Side-chain replacements in a minibinder against a PqqD family chaperone

The target is the HPr-rel-A system PqqD family peptide chaperone of Kineobactrum sediminis, or possibly one domain of it.

Target sequence: MTVIEAECGLALAAYGVRWRAWDDATVIYDPISGDTHRIDKPSGAMLRALSEQGAMETARLRARVDPSGDEAHFLAVAGLLLDLDVLEQA

Starting binder sequence: SLPKTVTVTVTLTSKETGETVTVTVTVTRNNGIVTVTWPEDARPTGVEFNDDDATITLETNKGTFDLDAEEFNKAFEKKVEELVEEQQ

Predicted structure:
């Protein structure tokens, strides 16, 4: 599992994972692996912010998406998305 | 820790024939992220999301298939929750 710091820059993976947010979940397709991922709605907001606003530091992303939430959980989810090549460091 | 992997059947609709087929996928859950691994013979090489009817179009070596996004989400939710309850 990738451990990330609050100062780490995050971006959507450059090779272009496909994703779509719907009412109850966000679905991600990774064209490299052929795998499909389903993530919860709060975590999907992370993808939307990066898509709309571009790369940003993890602390800034958390402040925009889930400022009242648990930081350790946010970092763990971001780390998992890095491990899955959905996100990349920027 | 314990394996959090389960097999799930998913129903696809062929765009060529309109017939439904079922595919067995492997579903792995990790901290709220659910990963679906498609069998090689039904592994998508391309995907299109269709907002108008909430479907996912899968391009595969065996043809093009539609998957209802809501049915897709329900199948995973139910199976994953059953796995969690068994582990309590």
């Amino acid at each position: 599992m990738t451990v990330i710091e609050a100062e780490c820059g995050l971006a959507l993976a450059a090779y272009g994972v496909r994703w779509r947010a719907w009412d109850d979940a966000t679905v991600i397709y990774d064209p490299i692996s052929g795998d499909t991922h389903r993530i919860d709605k709060p975590s999907g907001a992370m993808l939307r912010a990066l898509s709309e606003q571009g790369a940003m530091e993890t602390a800034r992303l958390r402040a925009r998406v889930d400022p009242s939430g648990d930081e350790a959980h946010f970092l763990a989810v971001a780390g998992l998305l890095l491990d899955l090549d959905v996100l990349e460091q920027a | 820790s314990l394996p959090k992997t389960v097999t799930v059947t998913v129903t696809l609709t062929s765009k060529e024939t309109g017939e439904t087929v079922t595919v067995t996928v492997t579903v792995t859950r990790n901290n709220g992220i659910v990963t679906v691994t498609w069998p090689e013979d039904a592994r998508p090489t391309g995907v299109e999301f269709n907002d108008d009817d909430a479907t996912i179009t899968l391009e595969t070596n065996k043809g093009t298939f539609d998957l209802d996004a809501e049915e897709f989400n329900k199948a995973f939710e139910k199976k994953v929750e059953e796995l969690v309850e068994e582990q309590q």

All structures and effects on binding described here are computed rather than measured.

The first step, F49H+E77D, is predicted to impair binding. In the starting binder, Phe49 lies against target Arg18, Trp19, Arg20, Trp22 and Val27, while Glu77 forms a salt bridge with target Arg38. The variant cannot be placed reliably. Histidine is more polar than phenylalanine and aspartate shorter than glutamate, so either replacement could be responsible.

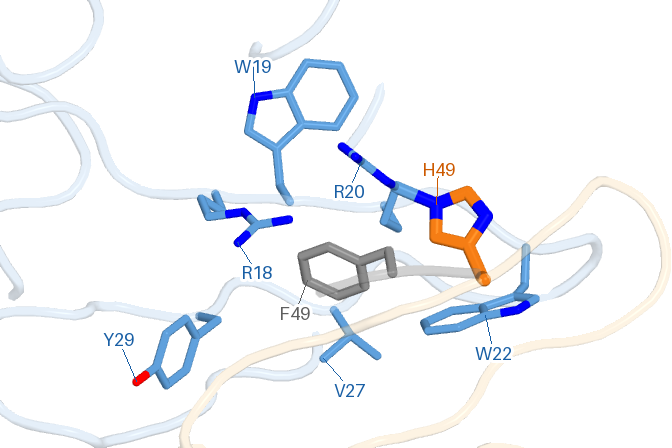
F49H beside target Arg18, Arg20, Trp22 and Val27, with the old side chain gray, the new one orange and target residues blue. Dashes in these pictures mark polar contacts in a single prediction; the text counts only contacts that most of the models share.

I33S+W38N is predicted to destabilize the complex severely. Binder Ile33 sits on a strand against target Ile39, Leu80 and Leu84, whereas loop residue Trp38 only grazes the target. No dependable binding mode emerges. Serine would cover that hydrophobic patch poorly, although losing the tryptophan may also matter.

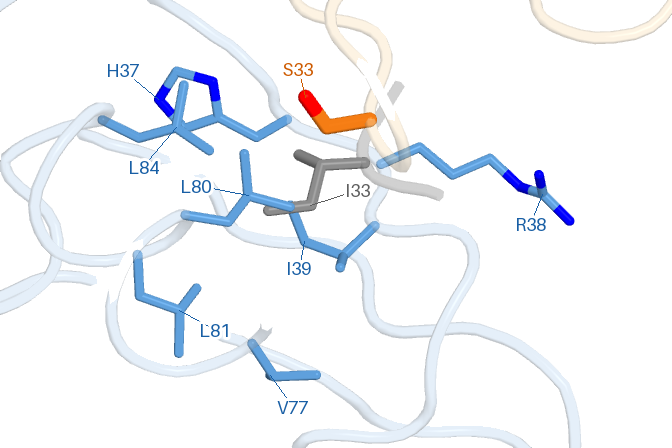
I33S near target Ile39, Leu80 and Leu84.

With I33P alone, predicted binding is reduced. The arrangement is again uncertain, but proline lacks isoleucine's reach and fits badly in most strands, which suggests that this position needs its nonpolar bulk, its backbone shape or both.

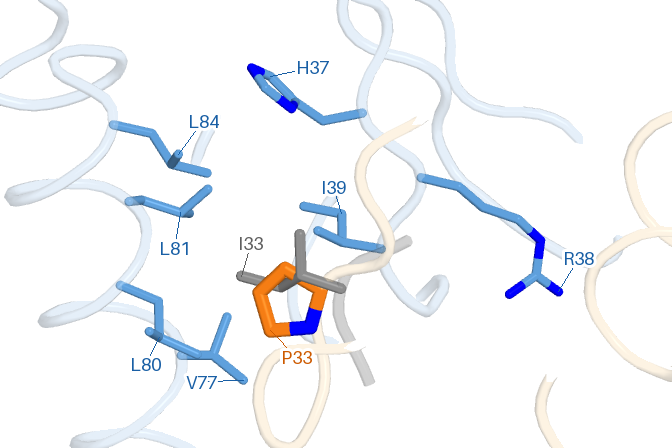
I33P near target Ile39, Leu80 and Leu84.

V47N is predicted to impair binding. Binder Val47 rests on target Tyr29 and hydrogen-bonds through its backbone to target Arg18. The variant's placement is too doubtful to interpret, though a polar amide is plausibly a poorer partner for the tyrosine ring.

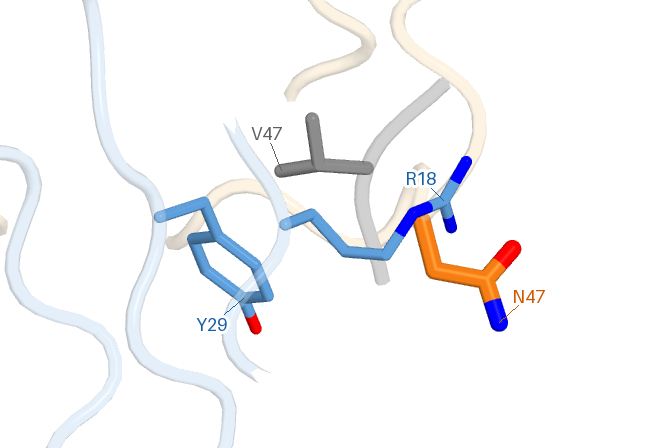
V47N, laid onto the earlier design's pose, with target Arg18 and Tyr29.

V36I+A54K is predicted to improve binding greatly and becomes the working design. Binder position 36 keeps its backbone hydrogen bond to target Thr36. On another binder strand, Ala54 has no steady contact, but Lys54 lies along target Trp22 and forms a salt bridge with target Asp23. Lysine's hydrocarbon stem and charged tip suit this pair, although the step does not separate the two replacements.

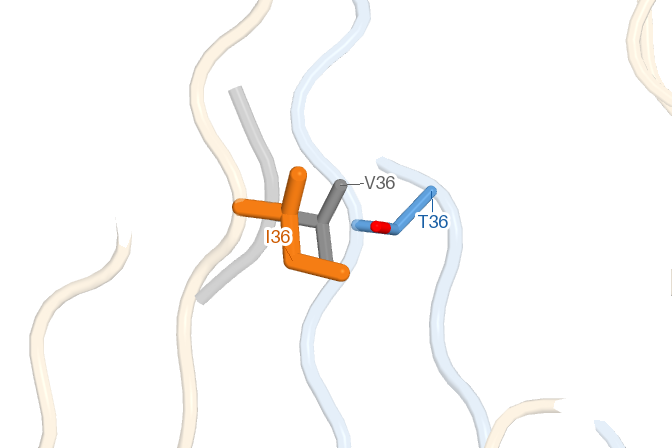
V36I with target Thr36.

Predicted binding is sharply reduced by I36V+K54S. The backbone bond at position 36 persists, but binder Ser54 scarcely reaches target Trp22 and loses the bridge to Asp23. The contacts point to the lysine, without excluding a role for the isoleucine.

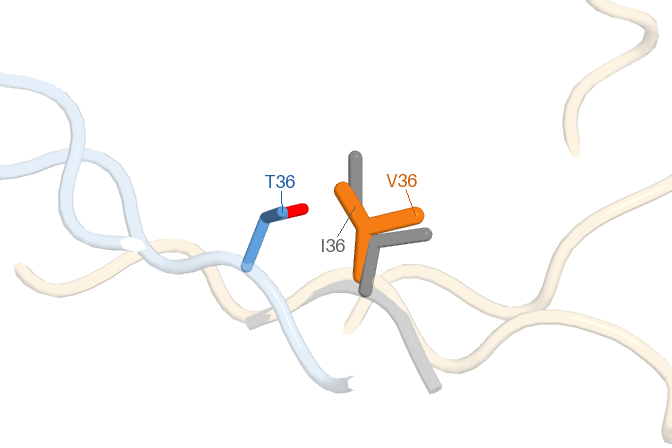
I36V with target Thr36.

V34E is predicted to destabilize the complex strongly. Binder Val34 pairs backbone to backbone with target Arg38, and glutamate keeps that bond while adding a salt bridge to the same residue. However, binder contacts with target Asp35, Tyr29 and Arg18 disappear. Glutamate favors strands less than valine does, so it may unsettle the pairing more than its charge can repay.

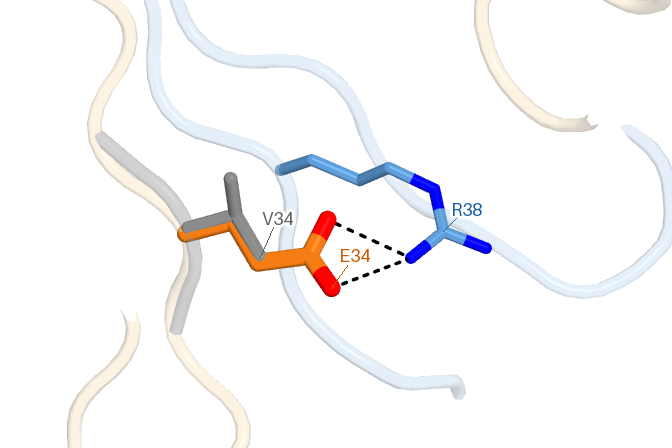
V34E with target Arg38.

V34T leaves predicted binding essentially unchanged, and the working design retains valine. The backbone bond to target Arg38 survives. Threonine shares valine's branched shape, suggesting that strand preference matters more here than hydrophobicity.

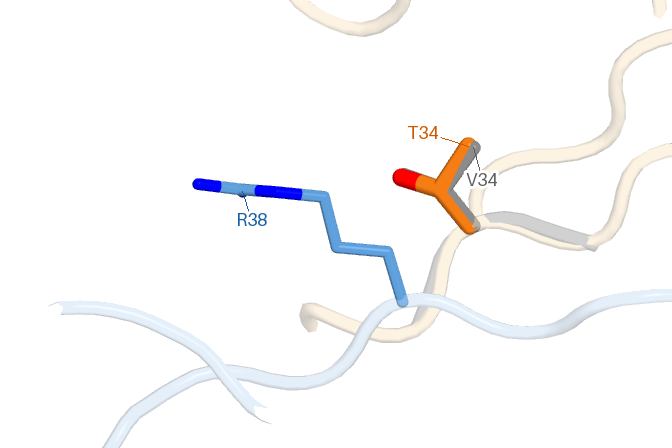
V34T with target Arg38.

D51Q is predicted to impair binding severely. From a binder loop, Asp51 forms a salt bridge with target Arg20 and a hydrogen bond with target Trp22. Neutral glutamine loses both and merely rests on the tryptophan, implying that the short carboxylate is a valuable anchor.

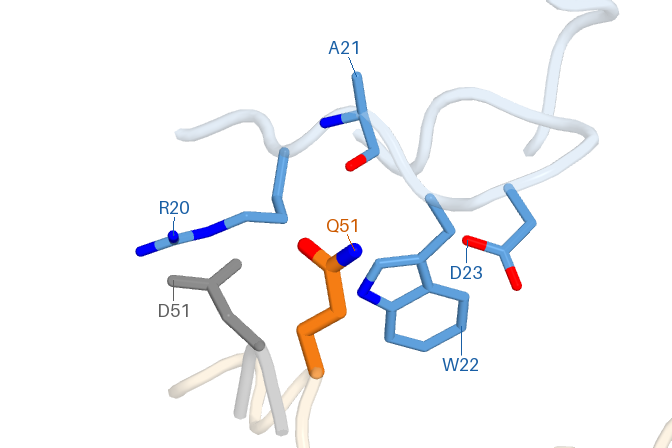
D51Q among target Arg20, Trp22 and Asp23.

For V47L+K54I, predicted binding is greatly reduced. Binder Leu47 still meets target Tyr29 but gives up valine's packing on Arg18. Binder Ile54 hardly touches target Trp22 and cannot pair with Asp23. Both replacements shed contacts, so their shares are unresolved.

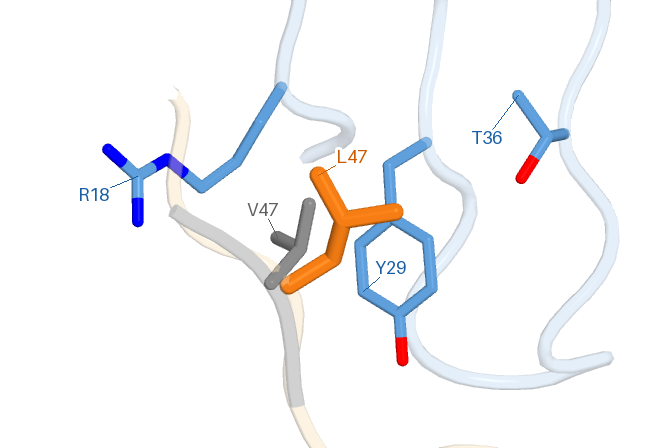
V47L with target Arg18, Tyr29 and Thr36.

D51S+N73S is predicted to destabilize the complex markedly. On the binder helix, Ser73 touches target Arg38 as asparagine does. Binder Ser51, by contrast, only brushes target Arg20 and Trp22, making the lost carboxylate the likelier cause.

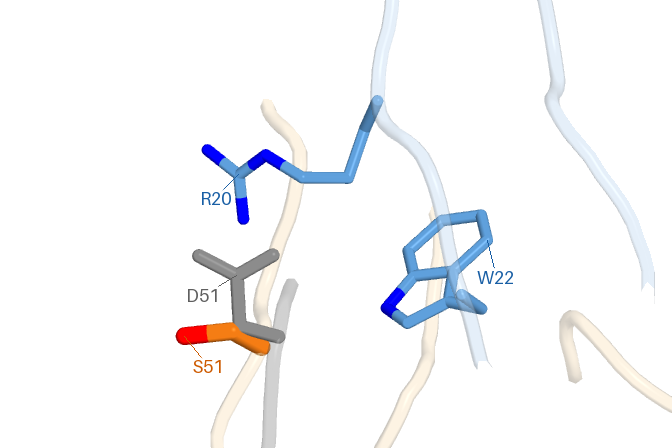
D51S with target Arg20 and Trp22.

Predicted binding is also reduced by D51R+E70P. Binder Arg51 puts a positive charge beside target Arg20. Pro70, in the binder helix, exchanges a salt bridge to target Arg38 for packing on Trp22 and removes a likely repulsion from Asp24. Binder Glu77 also regains a bridge to Arg38. These changes may partly explain why the penalty is milder than for the neutral replacements of Asp51.

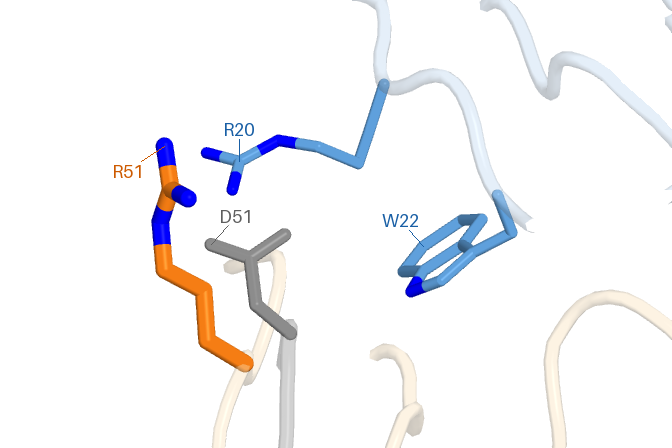
D51R with target Arg20 and Trp22.

A69E is predicted to improve binding and is carried into the working design. Binder Ala69, on the helix, makes only glancing contact with target Val27 and Arg38. Glutamate reaches far enough to lie against Arg38 and form a salt bridge. Compared with V34E, this suggests that the arginine is better approached from the helix, where glutamate is well tolerated.

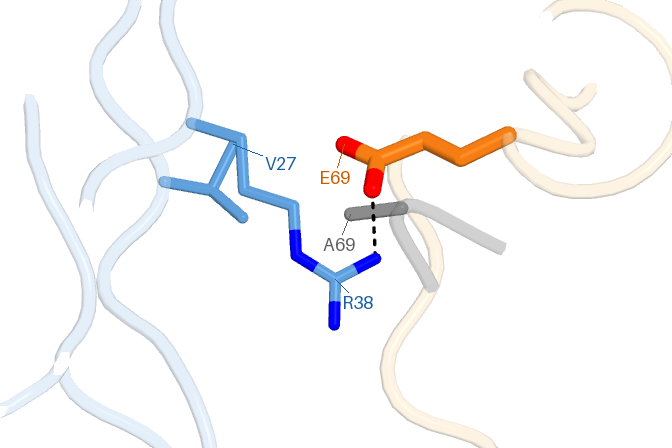
A69E with target Val27 and Arg38.

N31I has no appreciable effect on predicted binding and is not kept. This binder loop residue trades contact with target Leu80 for Met1, Ala76 and Val77, while nearby binder strand residues lose contacts with target Leu80 and Asp35. Gains and losses appear to cancel.

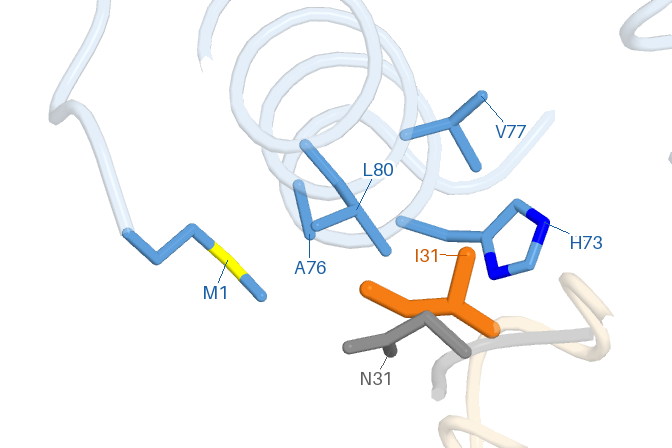
N31I near target Met1, Ala76, Val77 and Leu80.

I36V+N73F is predicted to stabilize the complex, giving a new working design. The restored binder Val36 keeps the backbone bond to target Thr36. Binder Asn73 by now has no consistent contact, whereas Phe73 spans target Val27, Thr36 and Arg38, and binder Glu69 gains packing on target Trp22 and Ala25. The ring plausibly fills space between the binder helix and the target strands, though it is not tested alone.

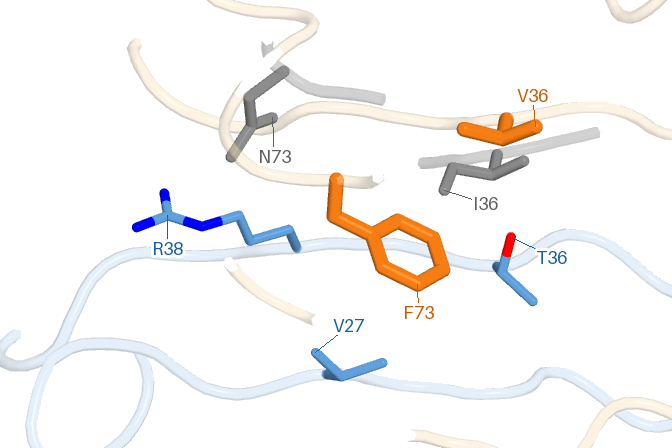
N73F+I36V, with the old binder laid onto the new pose, beside target Val27, Thr36 and Arg38.

N30R+F73L is predicted to impair binding heavily. Binder position 30 touches target Leu80 with either side chain, but Leu73 retains only target Val27, losing Thr36 and Arg38. This fits a preference for a broad ring, although the added arginine could contribute.

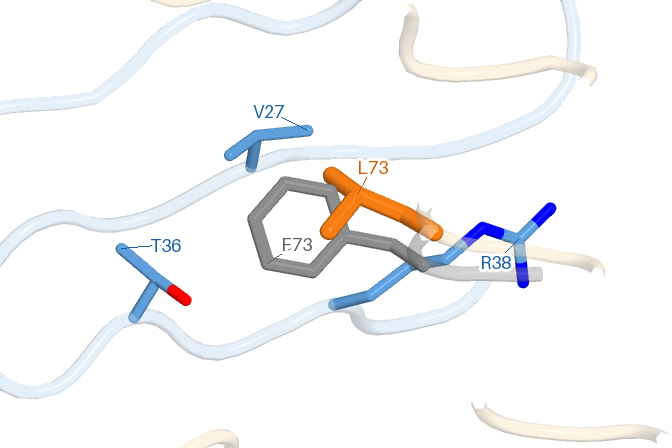
F73L with target Val27, Thr36 and Arg38.

With N30Y+V47L, predicted binding is much reduced. Binder Tyr30 keeps target Leu80 and adds Met1. Leu47 again loses packing on target Arg18, despite a backbone hydrogen bond to it. Leucine here accompanies a large loss in two different pairings, which casts suspicion on it without isolating it.

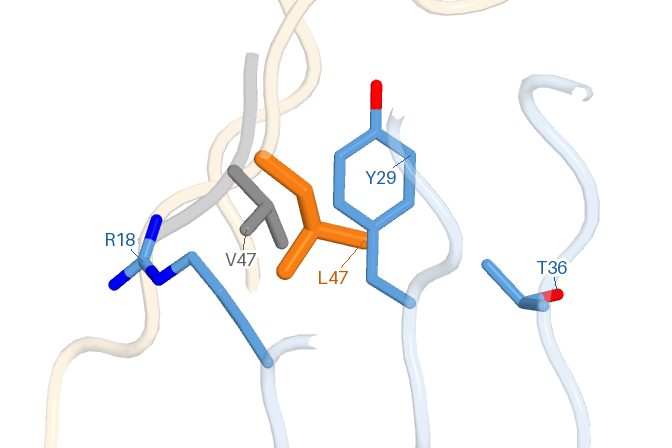
V47L beside target Arg18, Tyr29 and Thr36.

G32R+E69M is predicted to destabilize the complex substantially. In a binder loop, Arg32 turns glycine's marginal contact into packing on target His73 and a salt bridge with Asp40. Binder Met69 keeps target Trp22 and Val27 but loses Ala25 and the bridge to Arg38. The missing acid, reduced loop flexibility or both may outweigh the new ion pair.

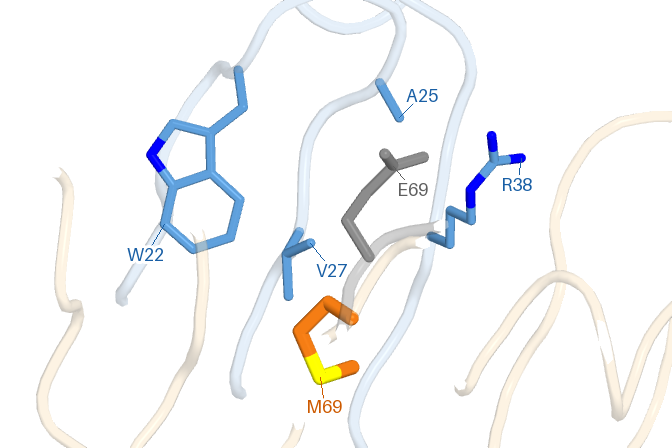
E69M with target Trp22, Ala25, Val27 and Arg38.

K54G is predicted to impair binding. Glycine at this binder position loses the salt bridge to target Asp23 and most contact with Trp22. This single replacement supports a contribution from the lysine, although glycine may also loosen the strand.

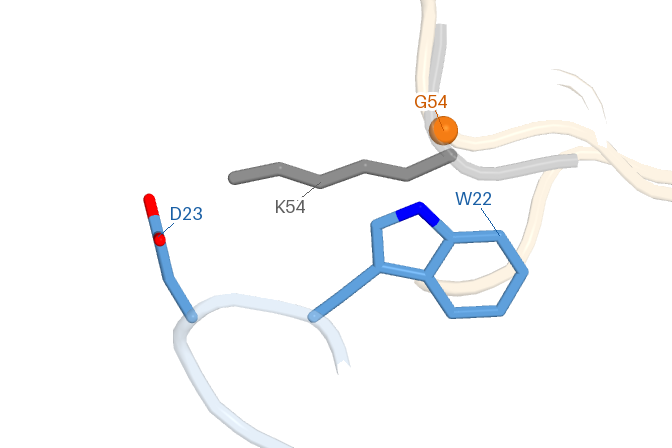
K54G with target Trp22 and Asp23.

The best design overall is the working design produced by I36V+N73F. It differs from the start by A54K+A69E+N73F, its interface is modelled with confidence, and its predicted binding is greatly improved.

Final binder sequence: SLPKTVTVTVTLTSKETGETVTVTVTVTRNNGIVTVTWPEDARPTGVEFNDDDKTITLETNKGTFDLDEEEFFKAFEKKVEELVEEQQ

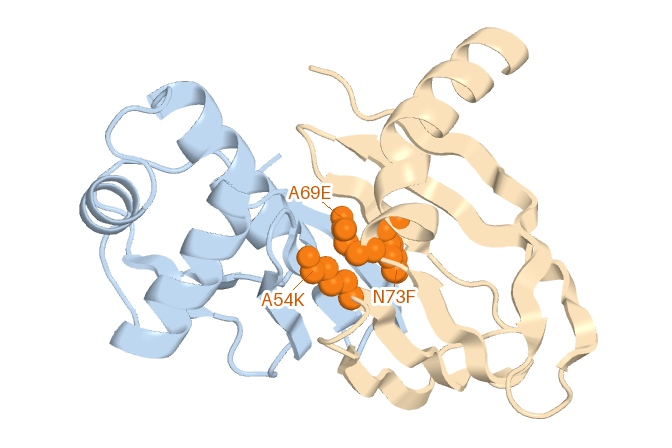
The final complex, with the target pale blue, the binder pale orange and side chains that differ from the start as orange spheres.

For this target, the predictions favor a binder strand paired with target Thr36 and Arg38, carrying branched residues: valine or threonine at binder position 34, and valine or isoleucine at 36. Nonpolar contacts flank this pairing, with binder Ile33 on target Ile39, Leu80, Leu81 and Leu84, and binder Val47 on target Arg18 and Tyr29. Aromatic rings appear to suit binder position 49, over target Arg20, Trp22 and Val27, and position 73, over target Val27, Thr36 and Arg38, though neither is varied alone.

The favored charges are binder Asp51 against target Arg20, binder Lys54 against target Asp23, and helix glutamates, notably Glu69, against target Arg38. The predictions argue against removing these charges, placing proline or serine at 33, or putting asparagine and probably leucine at 47. An extra salt bridge does not guarantee better predicted binding, as glutamate at binder position 34 shows.